# Minibinder design against a bacterial PIN family toxin

The target is a putative toxin-antitoxin system toxin component of the PIN family, from bacteria.

Target sequence: MKVVLDSNIYIAAFSSRGLCSSLFELCLDSTTILISEHIISEVSKNLIKKIKLPADKTNDIIIYLREQCIVKGYKKLSEKVCRDADDDNILALACDNRADYIITGDKDLLVLKKFDLIPIIDPREFWIIIKSKEGNSKNTMN

Starting binder: QKKKYKKLKKLFKKFQKQFQNFIKNNGDNNNDDDDDKFAQKFIANFEDMLKRRVKRLMEKQKKKKQKQ

The two are predicted to dock like this:
């Protein structure tokens, strides 16, 4: 299973224990996380500008992402889809690399529901889906 | 993988050492105390997650050896 997480999912996962941190850790064990240089750049910008981390800490977090995720290039979309052009980069990554899910909290992406047959879902919805798949092999009688 | 575990363990130790230096350098910042506390909390949470990942990979290695 191949998944794309938007940059804000990583920031939330690293900022506190909760749904996003649990989801990220589960994805490391059970999925292939696809990441692009664009997503890495957005994470780096958020770490420096919003979280105000020093550059050496930011670099170490980026090294971690590069080692745990699969860095992929992608072909740009032929047309604009989203209000924000940065969101089109998320769609392009997923489409060009045949991701199974796009996980995001961004309502501008979520409103699409799917793109190129790839579901666009929030972290809570994906958590339910992946936990359900773990349970399917344990059907009881009845 | 053993190679992935070794790389992650090295990153954790480097991150842990640098975090101690960060706390020392920013402990007396009187500019905006909430921003420094937010950054310190973020770094601590990431370090804890990194530690959990190192433990998880070590456990997976032990499980694979015992099943073979």
């Amino acid at each position: 299973m191949k998944v794309v997480l938007d940059s804000n999912i990583y920031i939330a996962a690293f900022s506190s224990r909760g749904l996003c941190s649990s989801l990220f850790e589960l994805c490391l064990d059970s999925t292939t996380i696809l990441i692009s240089e664009h997503i890495i750049s957005e994470v780096s910008k958020n770490l420096i500008k919003k979280i105000k981390l020093p550059a050496d800490k930011t670099n170490d977090i980026i090294i971690y992402l590069r080692e745990q995720c699969i860095v992929k290039g992608y072909k740009k979309l032929s047309e604009k889809v989203c209000r924000d052009a940065d969101d089109d980069n998320i769609l392009a990554l997923a489409c060009d690399n045949r991701a199974d899910y796009i996980i995001t909290g961004d309502k501008d992406l979520l409103v699409l529901k799917k793109f190129d047959l790839i579901p666009i879902i929030d972290p809570r919805e994906f958590w339910i889906i992946i936990k359900s798949k773990e349970g399917n092999s344990k059907n009881t009688m009845n | 993988q053993k190679k992935k575990y070794k790389k992650l363990k090295k990153l954790f130790k480097k991150f842990q050492k640098q975090f101690q230096n960060f706390i020392k350098n920013n402990g007396d910042n009187n500019n905006d105390d909430d921003d420094d506390k937010f950054a310190q909390k973020f770094i601590a949470n990431f370090e804890d997650m990194l530690k959990r990942r190192v433990k998880r990979l070590m456990e997976k290695q032990k499980k694979k050896k015992q099943k073979q």

All structures and binding effects described here come from a prediction model, not from laboratory measurements.

## 1. Leu11→Phe

Leu11→Phe is a predicted improvement on the starting binder and becomes the working design. In the binder's first helix, leucine lies against target Asp60, Ile63 and Tyr64. Phenylalanine keeps Asp60 and Tyr64, and its broad ring may cover this helical surface better. The gain comes despite binder Lys14 losing its salt bridge to target Asp60.

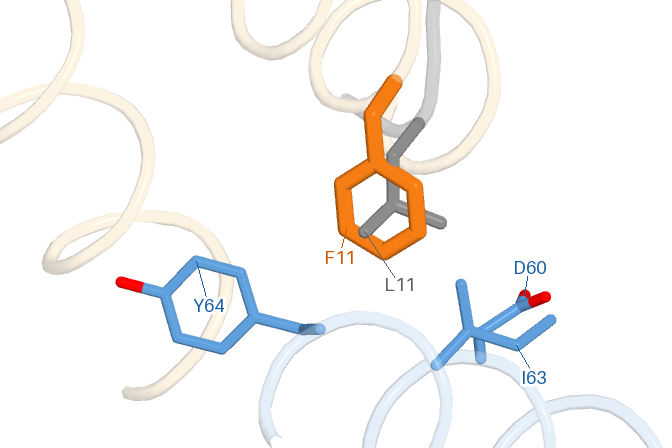
Leu11→Phe beside target Asp60, Ile63 and Tyr64, with the old side chain gray, the new one orange and target residues blue. Dashes in these pictures mark polar contacts in a single prediction; the text goes by what most predictions agree on, which may be fewer bonds.

## 2. Leu8→Ala

Leu8→Ala probably leaves the binder holding the target about as tightly. Leucine touches target Tyr64, whereas alanine makes no lasting contact, so this first-helix packing seems dispensable. Leu8 stays.

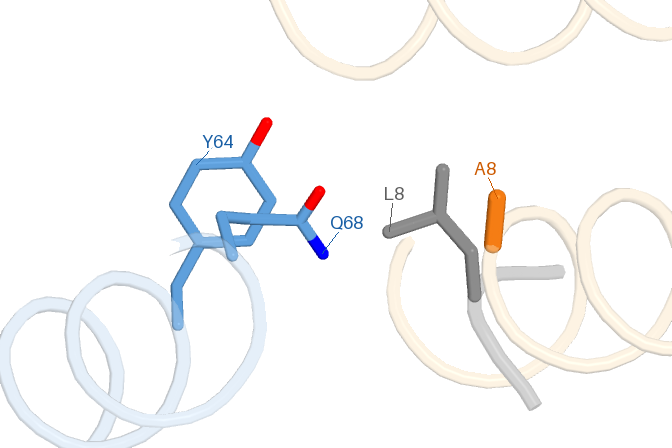
Leu8→Ala with target Tyr64 and Gln68.

## 3. Asn45→Leu, Arg53→Ile

Given Asn45→Leu and Arg53→Ile, both in the second helix, predicted binding drops sharply. Leucine cannot make asparagine's hydrogen bond to the target Ser15 backbone. Isoleucine touches target Glu25 but gives up arginine's packing on Leu28 and salt bridge to Asp29. Either loss could be responsible, and neither mutation is kept.

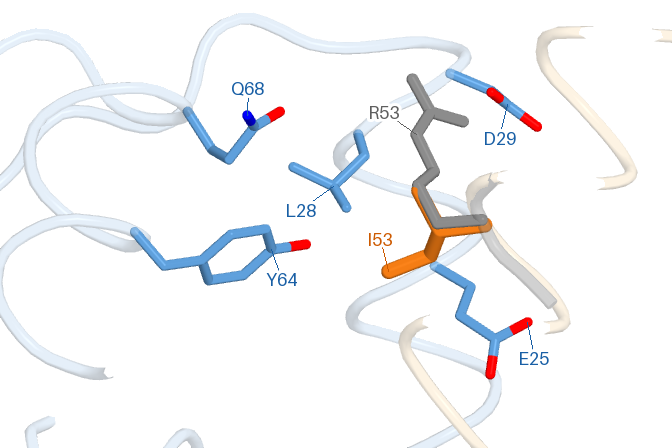
Arg53→Ile with target Glu25, Leu28, Asp29, Tyr64 and Gln68.

## 4. Phe42→Ile, Met49→Arg, Arg52→Glu

Consider Phe42→Ile, Met49→Arg and Arg52→Glu, which together greatly worsen predicted binding and are discarded. The model cannot place this binder reliably, so only the old contacts offer clues. Phe42 sits among target Phe14, Leu47, Ile51 and Leu53, Met49 touches target Phe14 and Phe24, and Arg52 pairs with target Glu25. Reduced packing, a charge on a nonpolar patch or repulsion from Glu25 could each contribute.

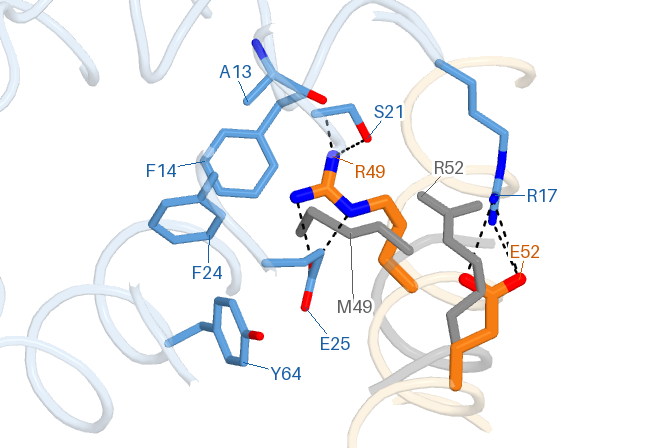
Met49→Arg and Arg52→Glu with target Phe14, Arg17, Phe24, Glu25 and nearby residues.

## 5. Leu50→Ala

Carrying Leu50→Ala, the binder is probably far weaker than the working design, which keeps Leu50. Both side chains touch target Tyr64, so the contacts alone do not explain the size of the drop. Leucine's bulk may fill space beside the ring or support neighboring binder residues; Met49 loses its own Tyr64 contact.

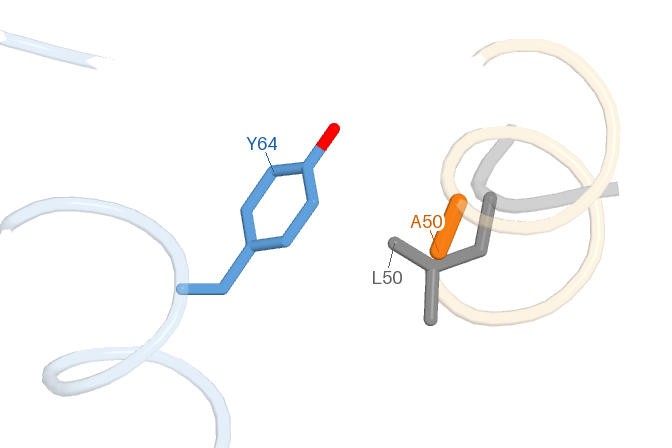
Leu50→Ala with target Tyr64.

## 6. Arg53→Leu

Against the target, the Arg53→Leu variant is predicted to perform worse than the working design and is set aside. Leucine still rests on target Leu28 and adds Glu25, but cannot pair with Asp29. Nonpolar packing seems a poor substitute for that salt bridge.

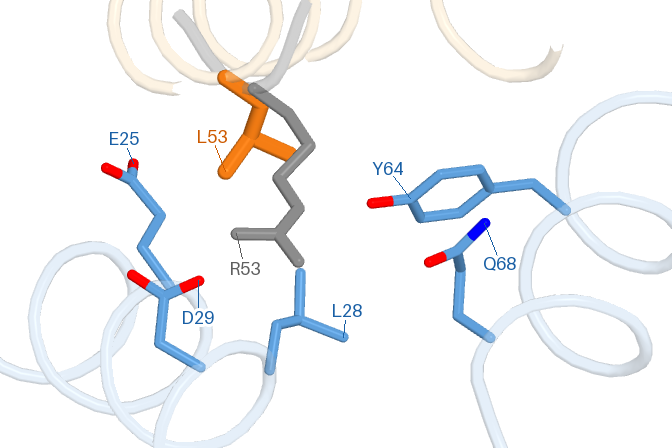
Arg53→Leu with target Glu25, Leu28, Asp29, Tyr64 and Gln68.

## 7. Gln18→Arg, Ala39→Gln, Phe46→Ala

Gln18→Arg with Ala39→Gln and Phe46→Ala is a large predicted regression, with no dependable bound structure, and is dropped. Beforehand, Gln18 hydrogen-bonds to target Lys57, Ala39 grazes target Ile51, Lys52 and Leu53, and Phe46 nestles against target Phe14, Ile61 and Tyr64. Removing that ring is a plausible cause, but charge repulsion at 18 or crowding at 39 could also matter.

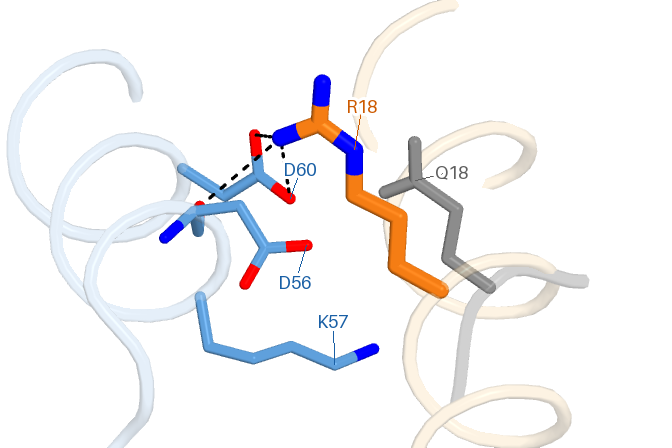
Gln18→Arg with target Asp56, Lys57 and Asp60.

## 8. Arg53→Tyr

Arg53→Tyr probably leaves the binder holding the target much less tightly, so Arg53 stays. Like leucine, tyrosine keeps target Leu28 and loses the Asp29 salt bridge, again suggesting that charge matters. The contacts do not show why this loss is steeper.

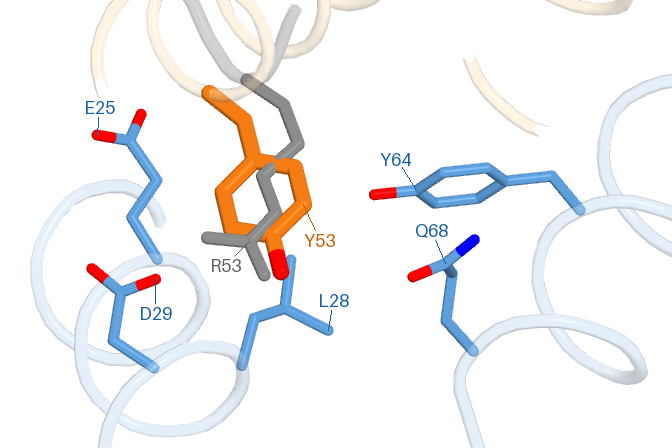
Arg53→Tyr with target Glu25, Leu28, Asp29, Tyr64 and Gln68.

## 9. Lys7→Arg, Phe22→Trp, Met49→Ala

Given Lys7→Arg, Phe22→Trp and Met49→Ala, predicted binding rises, and all three enter the working design. Arg7 preserves the salt bridge to target Glu67, while Trp22 lacks phenylalanine's steady contact with target Pro54. Ala49 keeps target Phe14 but releases Phe24, Glu25 and Tyr64.

Meanwhile, binder Phe42 reaches target Ile61 and binder Arg53 hydrogen-bonds to target Gln68. A smaller residue at 49 may let the second helix settle better, though no mutation can be credited separately.

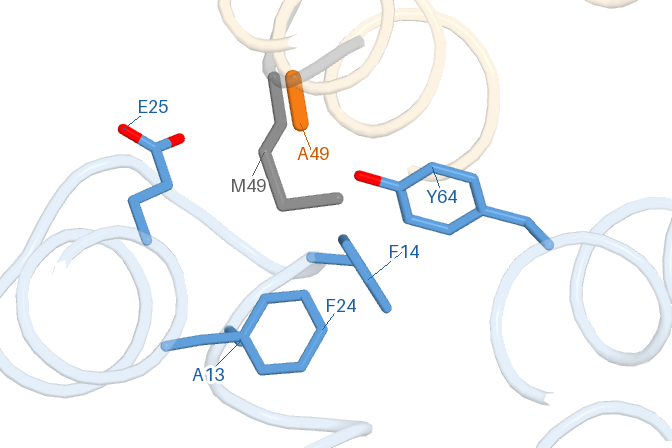
Met49→Ala with target Ala13, Phe14, Phe24, Glu25 and Tyr64.

## 10. Arg7→Pro, Phe42→Tyr, Leu50→Val

Consider Arg7→Pro, Phe42→Tyr and Leu50→Val, which together make predicted binding much worse and are not kept. The binder shifts on the target. Proline loses the salt bridge to target Glu67 and may distort the first helix. Tyr42 adds a hydrogen bond to the target Ile11 backbone but brings a hydroxyl into a largely nonpolar pocket. Val50 still touches target Tyr64, with less bulk. The causes cannot be separated.

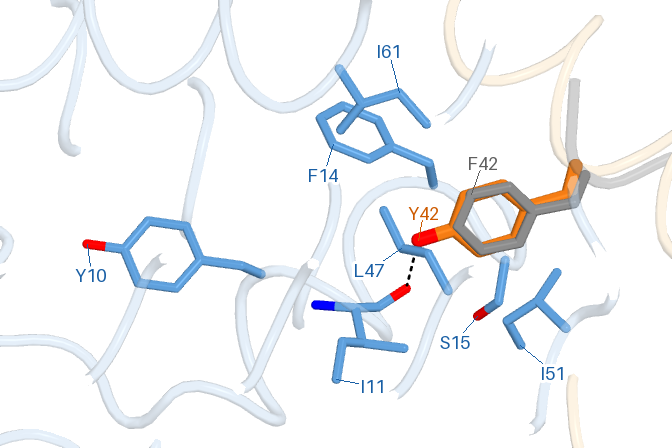
Phe42→Tyr with target Ile11, Phe14, Leu47, Ile51 and nearby residues.

## 11. Leu50→Ala

Carrying Leu50→Ala, the updated binder is probably far weaker than the working design, so Leu50 remains. Alanine again retains contact with target Tyr64, and binder Phe15 leaves target Lys57. The same result with either methionine or alanine at 49 suggests that leucine's size matters in its own right.

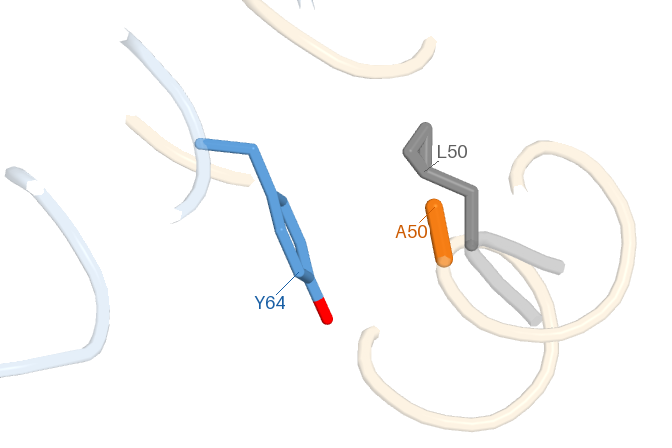
Leu50→Ala with target Tyr64.

## 12. Phe38→Gln, Leu50→Ala

The variant with Phe38→Gln and Leu50→Ala is predicted to perform far worse than the working design and is set aside. Gln38, in the second helix, keeps phenylalanine's contact with target Ile51 and adds a hydrogen bond to the target Lys50 backbone. Ala50 still touches target Tyr64. Since Leu50→Ala alone causes a large predicted drop, this says little about Gln38.

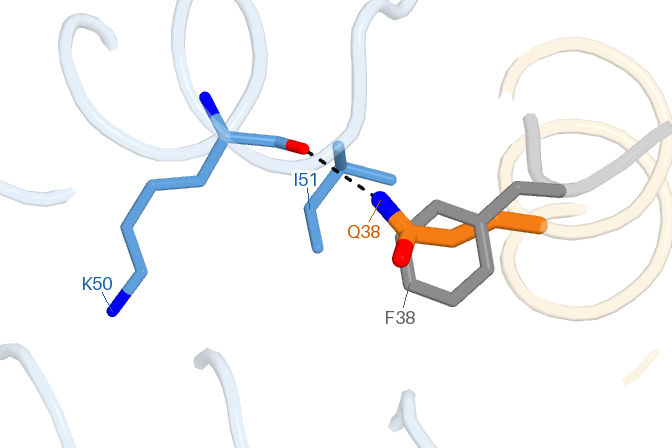
Phe38→Gln with target Lys50 and Ile51.

## 13. Leu8→Thr

Leu8→Thr brings essentially no predicted change from the working design and is not adopted. Threonine trades packing on target Tyr64 for a hydrogen bond to target Gln68. As with alanine, the position appears tolerant.

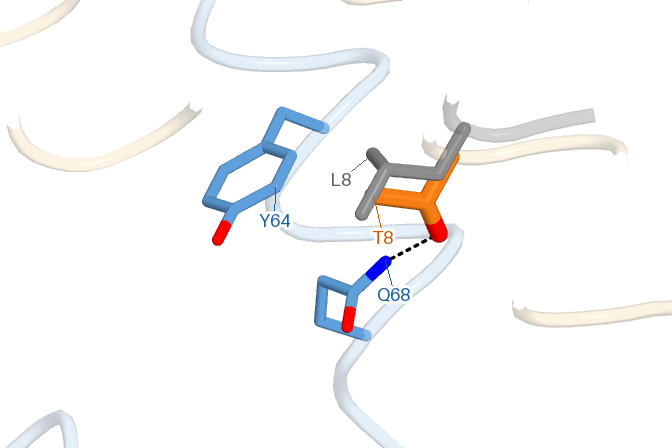
Leu8→Thr with target Tyr64 and Gln68.

## 14. Phe15→Lys, Asp35→Tyr, Arg53→Asn

Together, Phe15→Lys, Asp35→Tyr and Arg53→Asn probably leave the binder holding much less tightly, and none is kept. The binder's position shifts. Lys15 gains a salt bridge to target Asp60 but loses phenylalanine's packing on Lys57. Tyr35 touches target Lys52, as aspartate does. Asn53 hydrogen-bonds to target Tyr64 and Gln68 but loses Leu28 and Asp29. The result fits the earlier Arg53 replacements, although the other mutations may contribute.

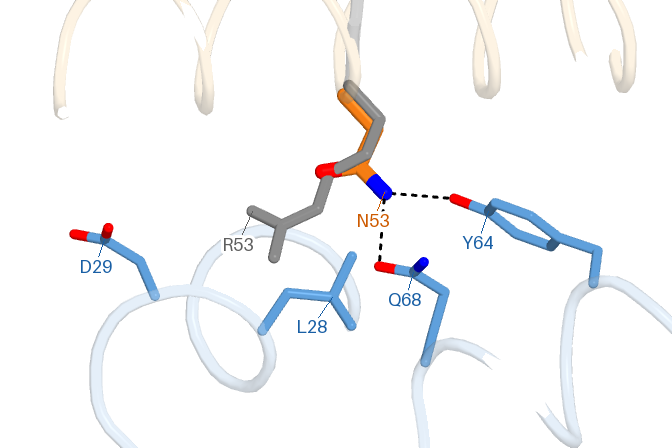
Arg53→Asn with target Leu28, Asp29, Tyr64 and Gln68.

## 15. Leu8→Thr, Gly27→Arg

Given Leu8→Thr and Gly27→Arg, predicted binding stays about level, and the working design is unchanged. Thr8 again swaps target Tyr64 for a hydrogen bond to Gln68. Neither glycine nor arginine at 27 holds a contact with the target, which may explain why the added charge makes little difference.

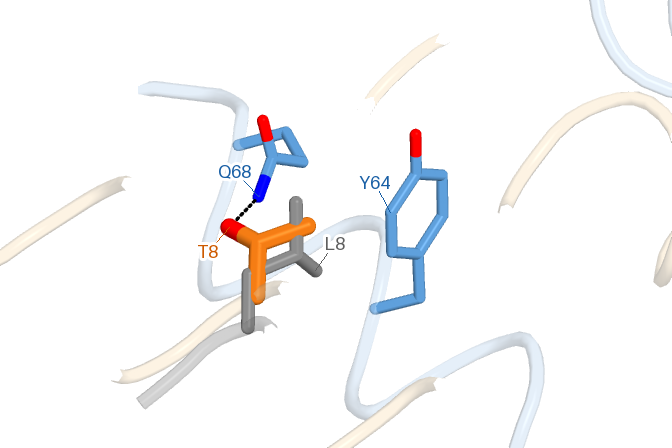
Leu8→Thr with target Tyr64 and Gln68.

## 16. Gln18→Ser, Phe38→Gln

Consider Gln18→Ser and Phe38→Gln, which together improve predicted binding and are both kept. Ser18 hydrogen-bonds to target Lys57, which glutamine only brushes in the preceding working design. Gln38 replaces ring packing on target Ile51 with hydrogen bonds to the backbone of Lys50 and Ile51. Its amide may suit the exposed backbone at this helix end, though the gain could come from either mutation.

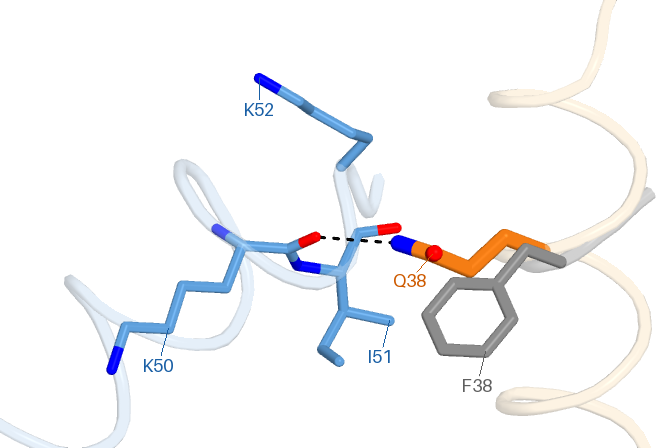
Phe38→Gln with target Lys50, Ile51 and Lys52.

## Final design

Variant 16 is the best overall, with a confidently modelled interface and far better predicted binding than the start. It carries Lys7→Arg, Leu11→Phe, Gln18→Ser, Phe22→Trp, Phe38→Gln and Met49→Ala.

Final binder: QKKKYKRLKKFFKKFQKSFQNWIKNNGDNNNDDDDDKQAQKFIANFEDALKRRVKRLMEKQKKKKQKQ

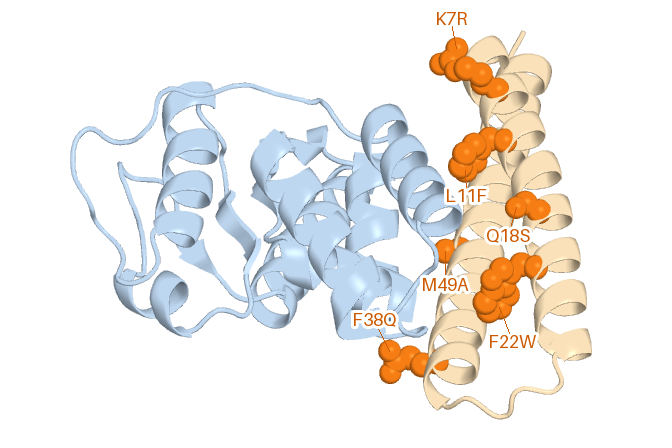
The final complex, with the target pale blue, the binder pale orange and side chains that differ from the start as orange spheres.

## What this target wants

The predictions favor a nonpolar core on the binder's second helix. Phe42 sits among target Phe14, Leu47, Ile51, Leu53 and Ile61, while Phe46 and Leu50 meet target Tyr64. Leu50 has the clearest support, since both phenylalanines change only alongside other mutations. On the first helix, phenylalanine is favored over leucine at 11, against target Asp60, Ile63 and Tyr64.

Around this core, the predictions favor positive side chains facing the target's acidic residues, above all Arg53 at Asp29. In the final model, binder Arg56 and Lys60 also pair with Asp29, Arg52 with Glu25 and Arg7 with Glu67. Ser18, Gln38 and Asn45 supply hydrogen bonds, the last two to target backbone. Position 8 tolerates small or polar residues, and alanine suffices at 49.

The changes to avoid are shrinking Leu50 and replacing Arg53 with an uncharged residue. Altering Phe42 or Phe46 also looks risky, and new hydrogen bonds elsewhere do not rescue the variants that disturb these positions.